# Side-chain substitutions in a minibinder for glycine cleavage system H protein

This site posed the problem of covering hydrophobic side chains that lie interleaved with carboxylates. A binder had to pack against the former without leaving the latter stripped of water and unpaired. The target was the glycine cleavage system H protein from Spirochaetae bacterium HGW-Spirochaetae-5. All structures and outcomes here were computed, and none was measured at the bench.

Target sequence: MKVPEDLLYTVDHEWIRIGSDNHCECGITDHAQHSLGDIVFVEFVANIVHTVVAQRDPVVIIESPKAASDVYSPVKGTVTTVNRVVEDTPEIINKDPYGDGWLFKIEIADKKQLDSLMKPEEYLKLIKDGK

Starting binder, 63 residues: QPPFISDDLTRAQTERRTLIRRALWLYAQAELARGPSGDERRNYERLARRFRYYYEGYRDHLQ

The two are predicted to dock like this:
Amino acid sequence: MKVPEDLLYTVDHEWIRIGSDNHCECGITDHAQHSLGDIVFVEFVANIVHTVVAQRDPVVIIESPKAASDVYSPVKGTVTTVNRVVEDTPEIINKDPYGDGWLFKIEIADKKQLDSLMKPEEYLKLIKDGK
Amino acid sequence: QPPFISDDLTRAQTERRTLIRRALWLYAQAELARGPSGDERRNYERLARRFRYYYEGYRDHLQ
């Protein structure tokens, strides 16, 4: 179970990568894609690009034959891009959840909200406890 | 309407997504027909309801 050291995490198994100039990338963890199984469907909230979302607002639906998950934004911000490639090829999320399997990009104004997110060691403890 | 229908999809993409949601709905119904119990039954009942809801939304959007 991979938990990269350069990301922050949520209790809902989302990750965020902090980029330059408050441009961030978000997706689901390796643990989450294992729990979902073979992902066959990805859909983004209609008209989400260039809108402001709050922390924990739904942004993406991911579905498999055995499970379904709403994916929430880890942060308040403006969604700038969604990954159209995974819409057509959802299995990329199973193969590379932290790389090509990214889901959306978000621009944040207030970095203080990152203080509420889980560090890799805290997230690793969460998934080892069976959550 | 379901909250996740994208306005920027082509008609062909929307049709494909409708078929995927229908297939997921049918899979969940097939699993229920096997007679699962407990948490497994509740899981597939929830999935069937969800996949049907989104399938009908896409189908109605195409019309």

The binder laid two helices across a surface formed largely by the target's strands. Helix 1 met target V40, F41, E43, E63 and P65 and reached the helical E87, while helix 2 ran from the loop residue K66 past E63 and I61 to E43. Each design carried one binder substitution and was compared with the running best, initially the starting sequence.

## R21M

With R21M, the predicted affinity for the target fell. In helix 1, R21 had packed against target F41 and E63 and formed salt bridges with E43 and E63. The variant could not be placed reliably on the target. Methionine is uncharged, so this binder may have been left with too little positive charge facing those glutamates.

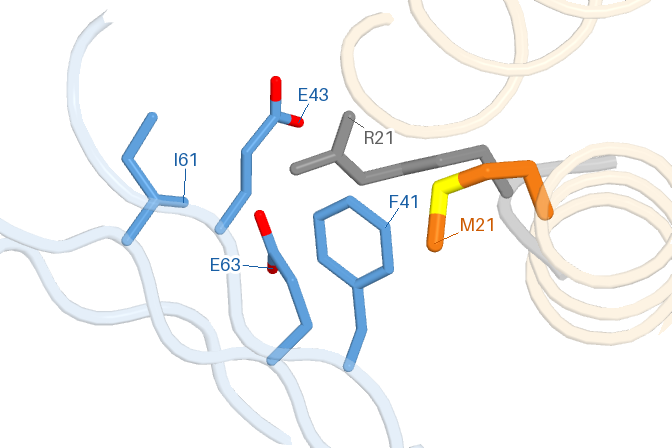
R21M near target F41, E43, I61 and E63, with the old side chain in gray, the new one in orange and target residues in blue. Throughout, dashed lines are the polar contacts of just the one model drawn; the discussion ignores those that don't recur across predictions.

## Y44R

The computed binding call for Y44R was a large loss. Y44, in helix 2, had only grazed target P65 and K66, and the variant had no dependable binding mode. Repulsion between arginine and K66 was a possibility, but such light contacts did not explain so large an effect.

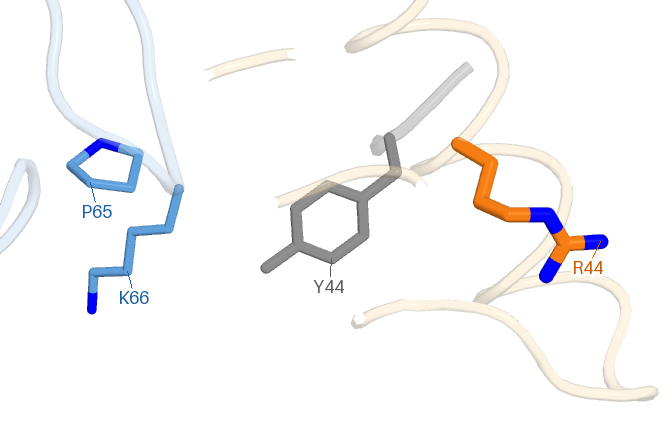
Y44R laid onto the earlier design's pose, beside target P65 and K66.

## Y58E

All told, the Y58E variant was predicted to bind much more weakly. Late in helix 2, Y58 had rested on target F41 and hydrogen-bonded to E43. The variant's position was uncertain. Glutamate probably hurt both by removing the ring and by putting negative charge next to E43.

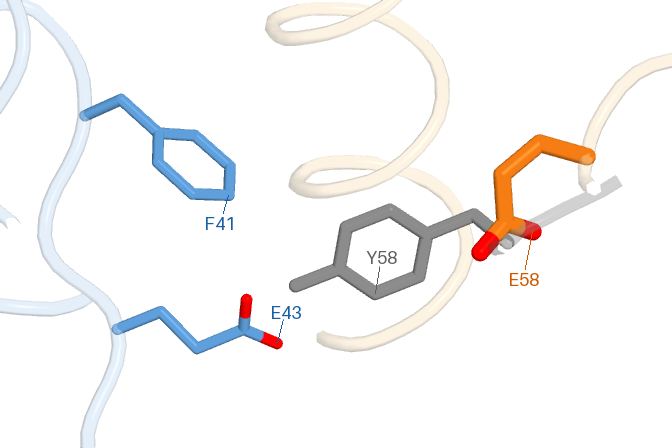
Y58E laid onto the earlier design's pose, with target F41 and E43.

## Y54R

My reading of the prediction was that Y54R strengthened binding. The helix 2 tyrosine had packed on target I61, whereas arginine formed a salt bridge with E43. Pairing with that carboxylate was apparently worth more than the hydrophobic contact given up. This design became the running best.

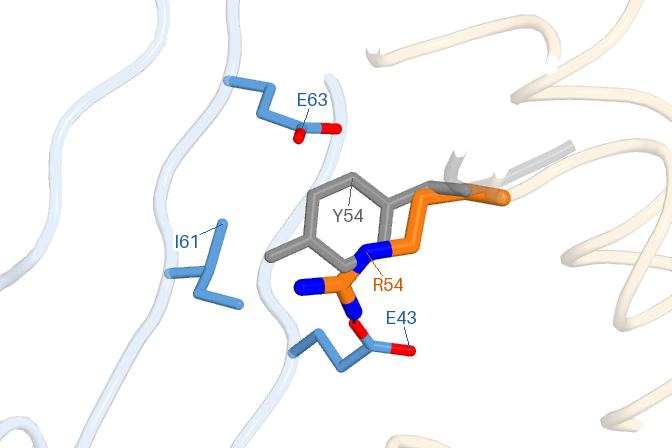
Y54R among target E43, I61 and E63.

## F51M

When the binder underwent F51M, its complex was expected to form far less readily. F51, in helix 2, had lain against target E63, and the methionine variant gave no trustworthy arrangement. A flexible thioether may have lost the ring's flat packing while offering the carboxylate nothing in return.

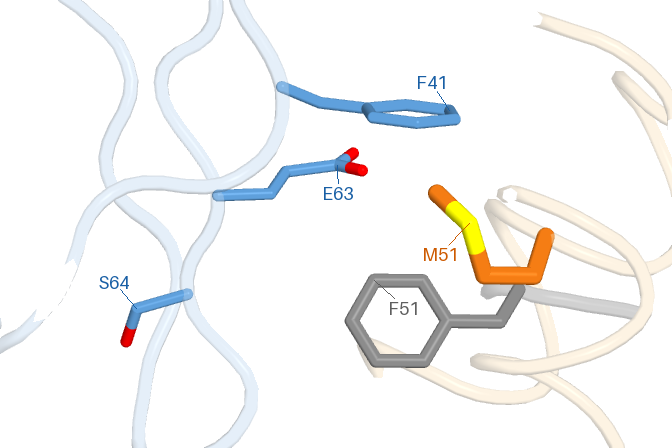
F51M near target F41, E63 and S64.

## Y27W

Introducing Y27W brought a decline in predicted binding. Y27, in helix 1, had packed on P65 in a target loop. Aromatic rings often sit well against proline, yet the tryptophan variant could not be positioned with certainty. The larger indole may have fitted this spot poorly.

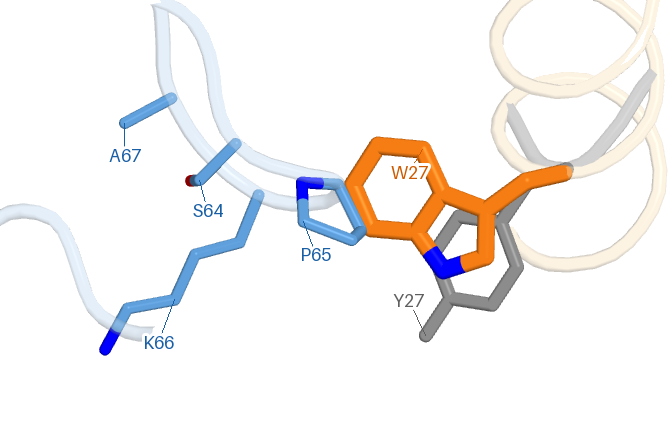
Y27W laid onto the earlier design's pose, beside target S64, P65, K66 and A67.

## F51L

With F51L, the modelled affinity fell sharply. The phenyl ring against target E63 gave way to a branched aliphatic group, and the binding mode became unclear. As with methionine, hydrophobicity alone did not seem to replace the ring.

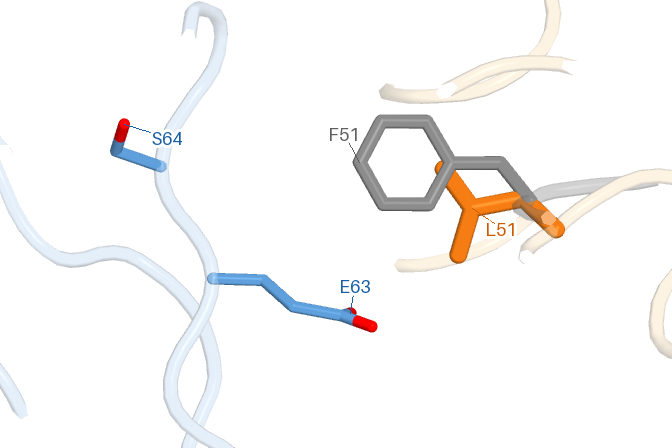
F51L laid onto the earlier design's pose, with target E63 and S64.

## F51A

The predicted call for F51A was a heavy loss. Alanine removed nearly all of the side chain that had covered target E63, and no reliable complex emerged. Shrinking the residue presumably sacrificed packing without supplying any polar interaction.

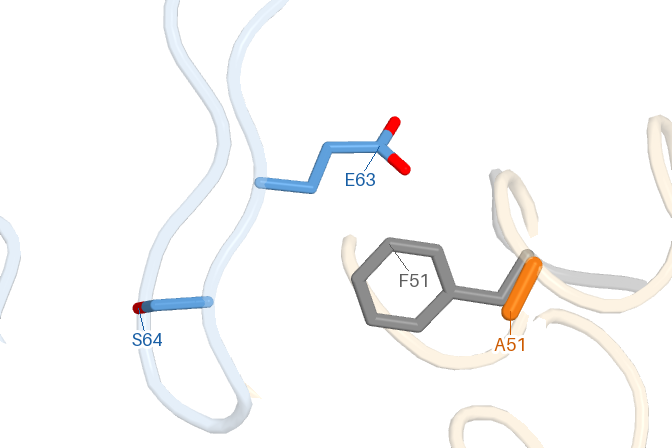
F51A laid onto the earlier design's pose, near target E63 and S64.

## R16T

Overall, the R16T variant bound far more weakly in the prediction. From helix 1, R16 had hydrogen-bonded to the backbone of target E87 and D88 and packed on D88. The variant's placement was unresolved. Threonine is short, and its β-branching suits helices poorly, so either lost reach or a disturbed helix could have contributed.

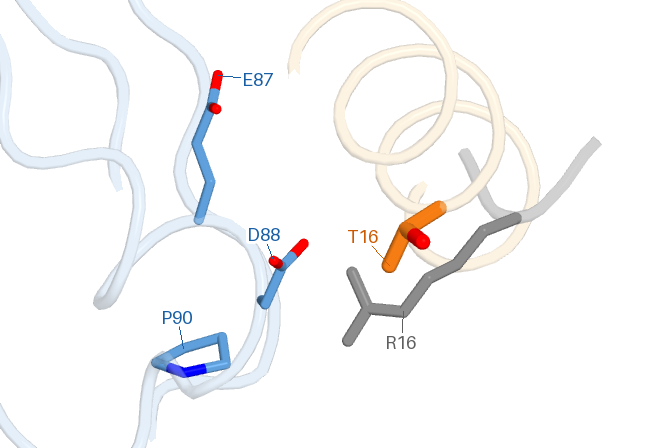
R16T laid onto the earlier design's pose, by target E87, D88 and P90.

## F51R

My reading was that F51R greatly strengthened predicted binding. Where phenylalanine had merely packed on target E63, arginine formed a salt bridge with it and hydrogen-bonded to the backbone of S64 and P65. Its guanidinium group is flat like the ring, but also satisfies carboxylate and carbonyl oxygens, which methionine, leucine and alanine cannot do.

Elsewhere, binder L24 gained packing on E63. Binder D8 and R17 lost their salt bridges to target R84 and E43, respectively, and binder R50 lost its packing on A68. F51R joined Y54R in the running best.

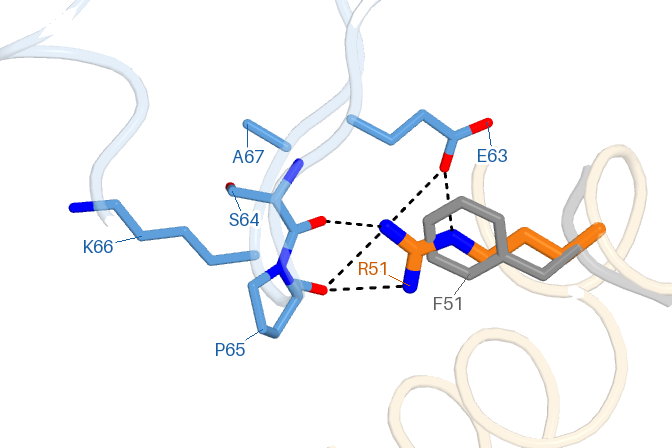
F51R beside target E63, S64, P65, K66 and A67.

## P3S

When the binder underwent P3S, the complex was predicted to form about as readily. Proline and serine alike only brushed target A46 from the binder's N-terminal loop, which suggested that the position mattered little. The running best kept proline.

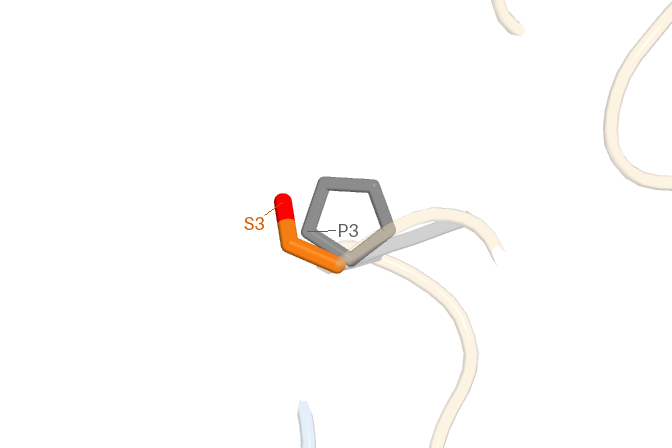
P3S, with no target residue close enough to be drawn.

## L47Q

Introducing L47Q gave a decline in computed binding. In helix 2, leucine had packed across target K66, A67 and A68. Glutamine retained the A67 contact and hydrogen-bonded to the K66 backbone, but lost the other packing. That hydrogen bond apparently did not repay the loss of nonpolar coverage.

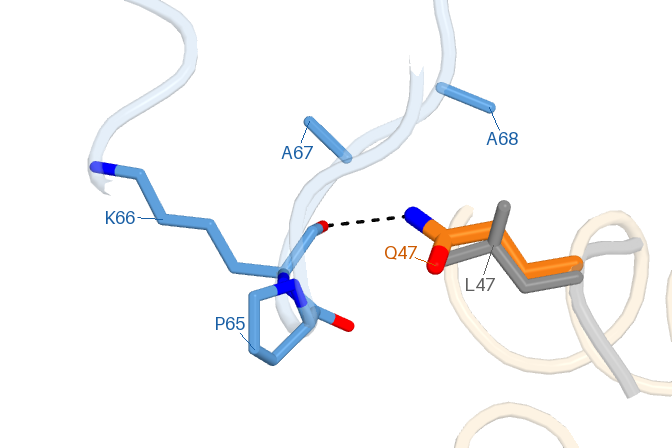
L47Q against target P65, K66, A67 and A68.

## R21M with R51 and R54 present

With R21M, the predicted affinity rose greatly. Methionine kept the packing on target F41 and gave up the arginine's salt bridges to E43 and E63. Binder R54 gained packing on E43, while binder Y58 lost it.

The same substitution had weakened predicted binding in the starting sequence. Now, however, R54 paired with E43 and R51 with E63. I inferred that R21 had become a redundant charge crowded among other arginines, freeing the position for a hydrophobic partner to F41. R21M was carried into the running best.

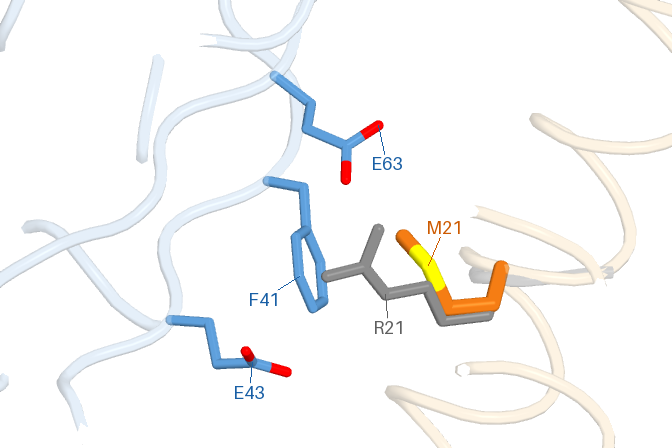
R21M with target F41, E43 and E63.

## R17Y

The modelled call for R17Y was a loss. Both residues packed on target F41 from helix 1, but the salt bridge to E87 became a hydrogen bond. Binder R16 also lost its hydrogen bond to the D88 backbone, and binder R54 its packing on E43. A neutral hydroxyl was probably a poorer partner for E87 than a cation.

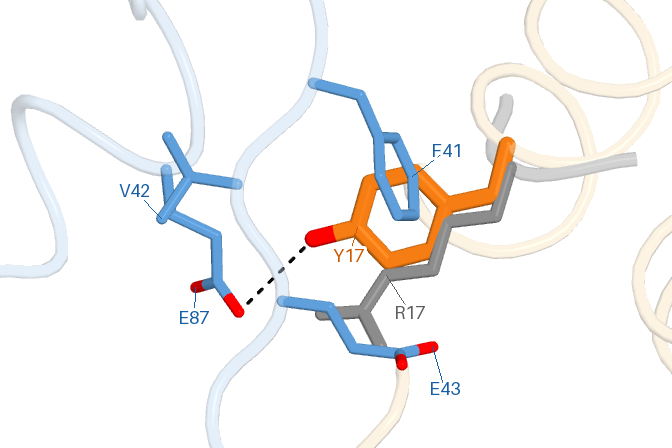
R17Y near target F41, V42, E43 and E87.

## R51K

Altogether, the R51K variant was predicted to bind much more weakly. Lysine preserved the salt bridge to target E63 and the hydrogen bond to the S64 backbone, but not the one to P65. Binder L24 lost its packing on E63, and binder Y44 its packing on K66. Charge alone seemed insufficient, and the broad, planar guanidinium was the likely distinction.

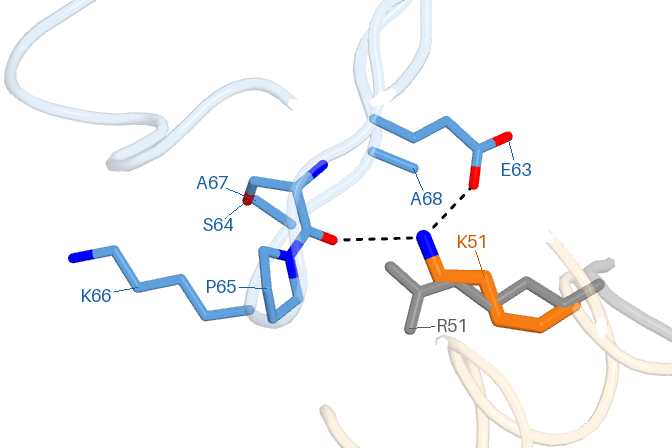
R51K beside target E63 and the stretch from S64 to A68.

## R16Q

My reading was that R16Q left predicted binding essentially unchanged. Glutamine made only glancing contact with target D88 and lacked the arginine's backbone hydrogen bonds to E87 and D88, so these appeared dispensable here. Threonine's earlier penalty might have reflected its poor fit to a helix or the different binder background. The running best retained R16.

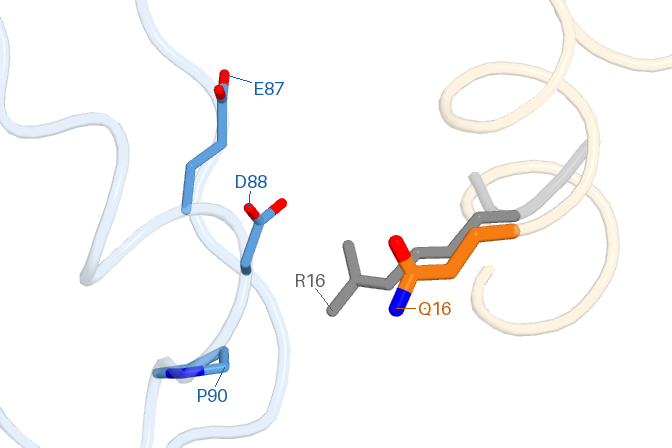
R16Q near target E87, D88 and P90.

## R50L

When the binder underwent R50L, the complex was expected to form about as readily. In helix 2, R50 had packed on target I61 and A68 and formed a salt bridge with E63, whereas leucine held no persistent contact. R51 may already have compensated E63 adequately. The substitution was not kept.

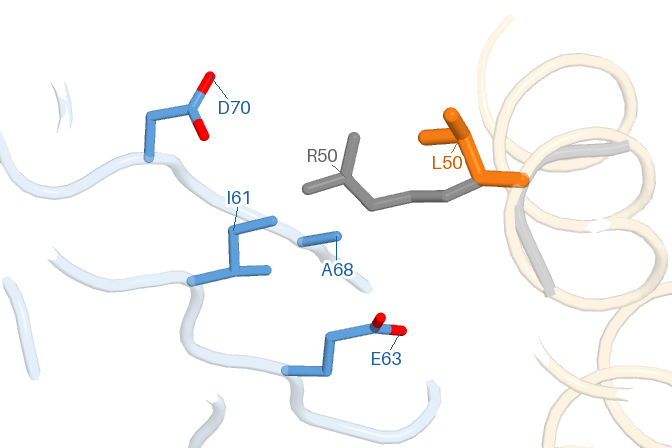
R50L with target I61, E63, A68 and D70.

## R50K

Introducing R50K produced no real shift in predicted binding. Lysine reproduced the packing on target I61 and A68 and the salt bridge with E63. Together with the leucine result, this suggested a tolerant position, and the running best was unchanged.

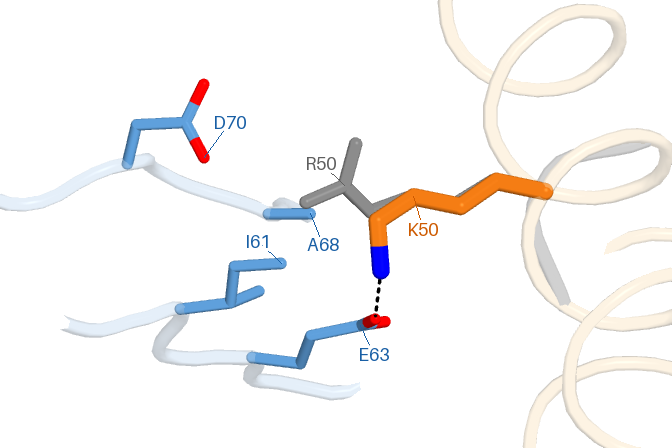
R50K among target I61, E63, A68 and D70.

## L24N

With L24N, the computed affinity fell. From helix 1, leucine had packed against target V40, E63 and P65, while asparagine made only a hydrogen bond to E63. As at binder position 47, exchanging nonpolar packing for an amide's hydrogen bond appeared to be a poor trade.

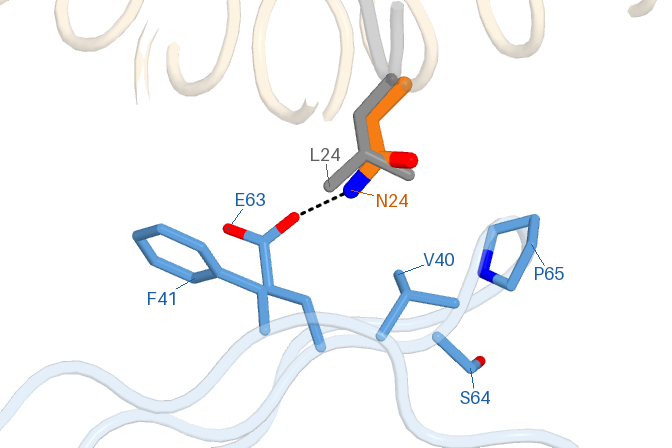
L24N near target V40, F41, E63, S64 and P65.

## What this target wants from a binder

The overall best design carried Y54R, F51R and R21M. It was predicted to bind far better than the start, with a confidently modelled interface.

Final sequence: QPPFISDDLTRAQTERRTLIMRALWLYAQAELARGPSGDERRNYERLARRRRYRYEGYRDHLQ

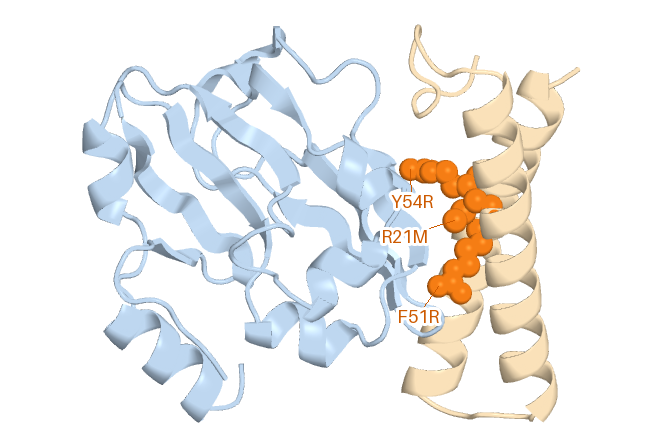
The whole final complex, with the target in pale blue, the binder in pale orange and side chains that differ from the start as orange spheres.

The predictions favored arginines placed to meet the target's glutamates: binder position 51 for E63 and the adjoining backbone, 54 for E43, and 17 for E87. Position 51 was especially selective, with lysine and every nonpolar residue tried falling far short of arginine.

Around these charges, the predictions favored hydrophobic packing from binder L24 on target V40 and P65, and from binder L47 on K66 through A68. Methionine at 21 suited target F41, but was favored only in the binder that already had R51 and R54. Tyrosines at binder positions 27, 44 and 58 were each preferred to the one alternative tried, while positions 3 and 50 tolerated change and 16 accepted glutamine.

The predictions argued against amides in place of the packing leucines, an acid facing target E43, tryptophan at 27, arginine at 44, threonine at 16, and removing a glutamate's cationic partner before another was in place.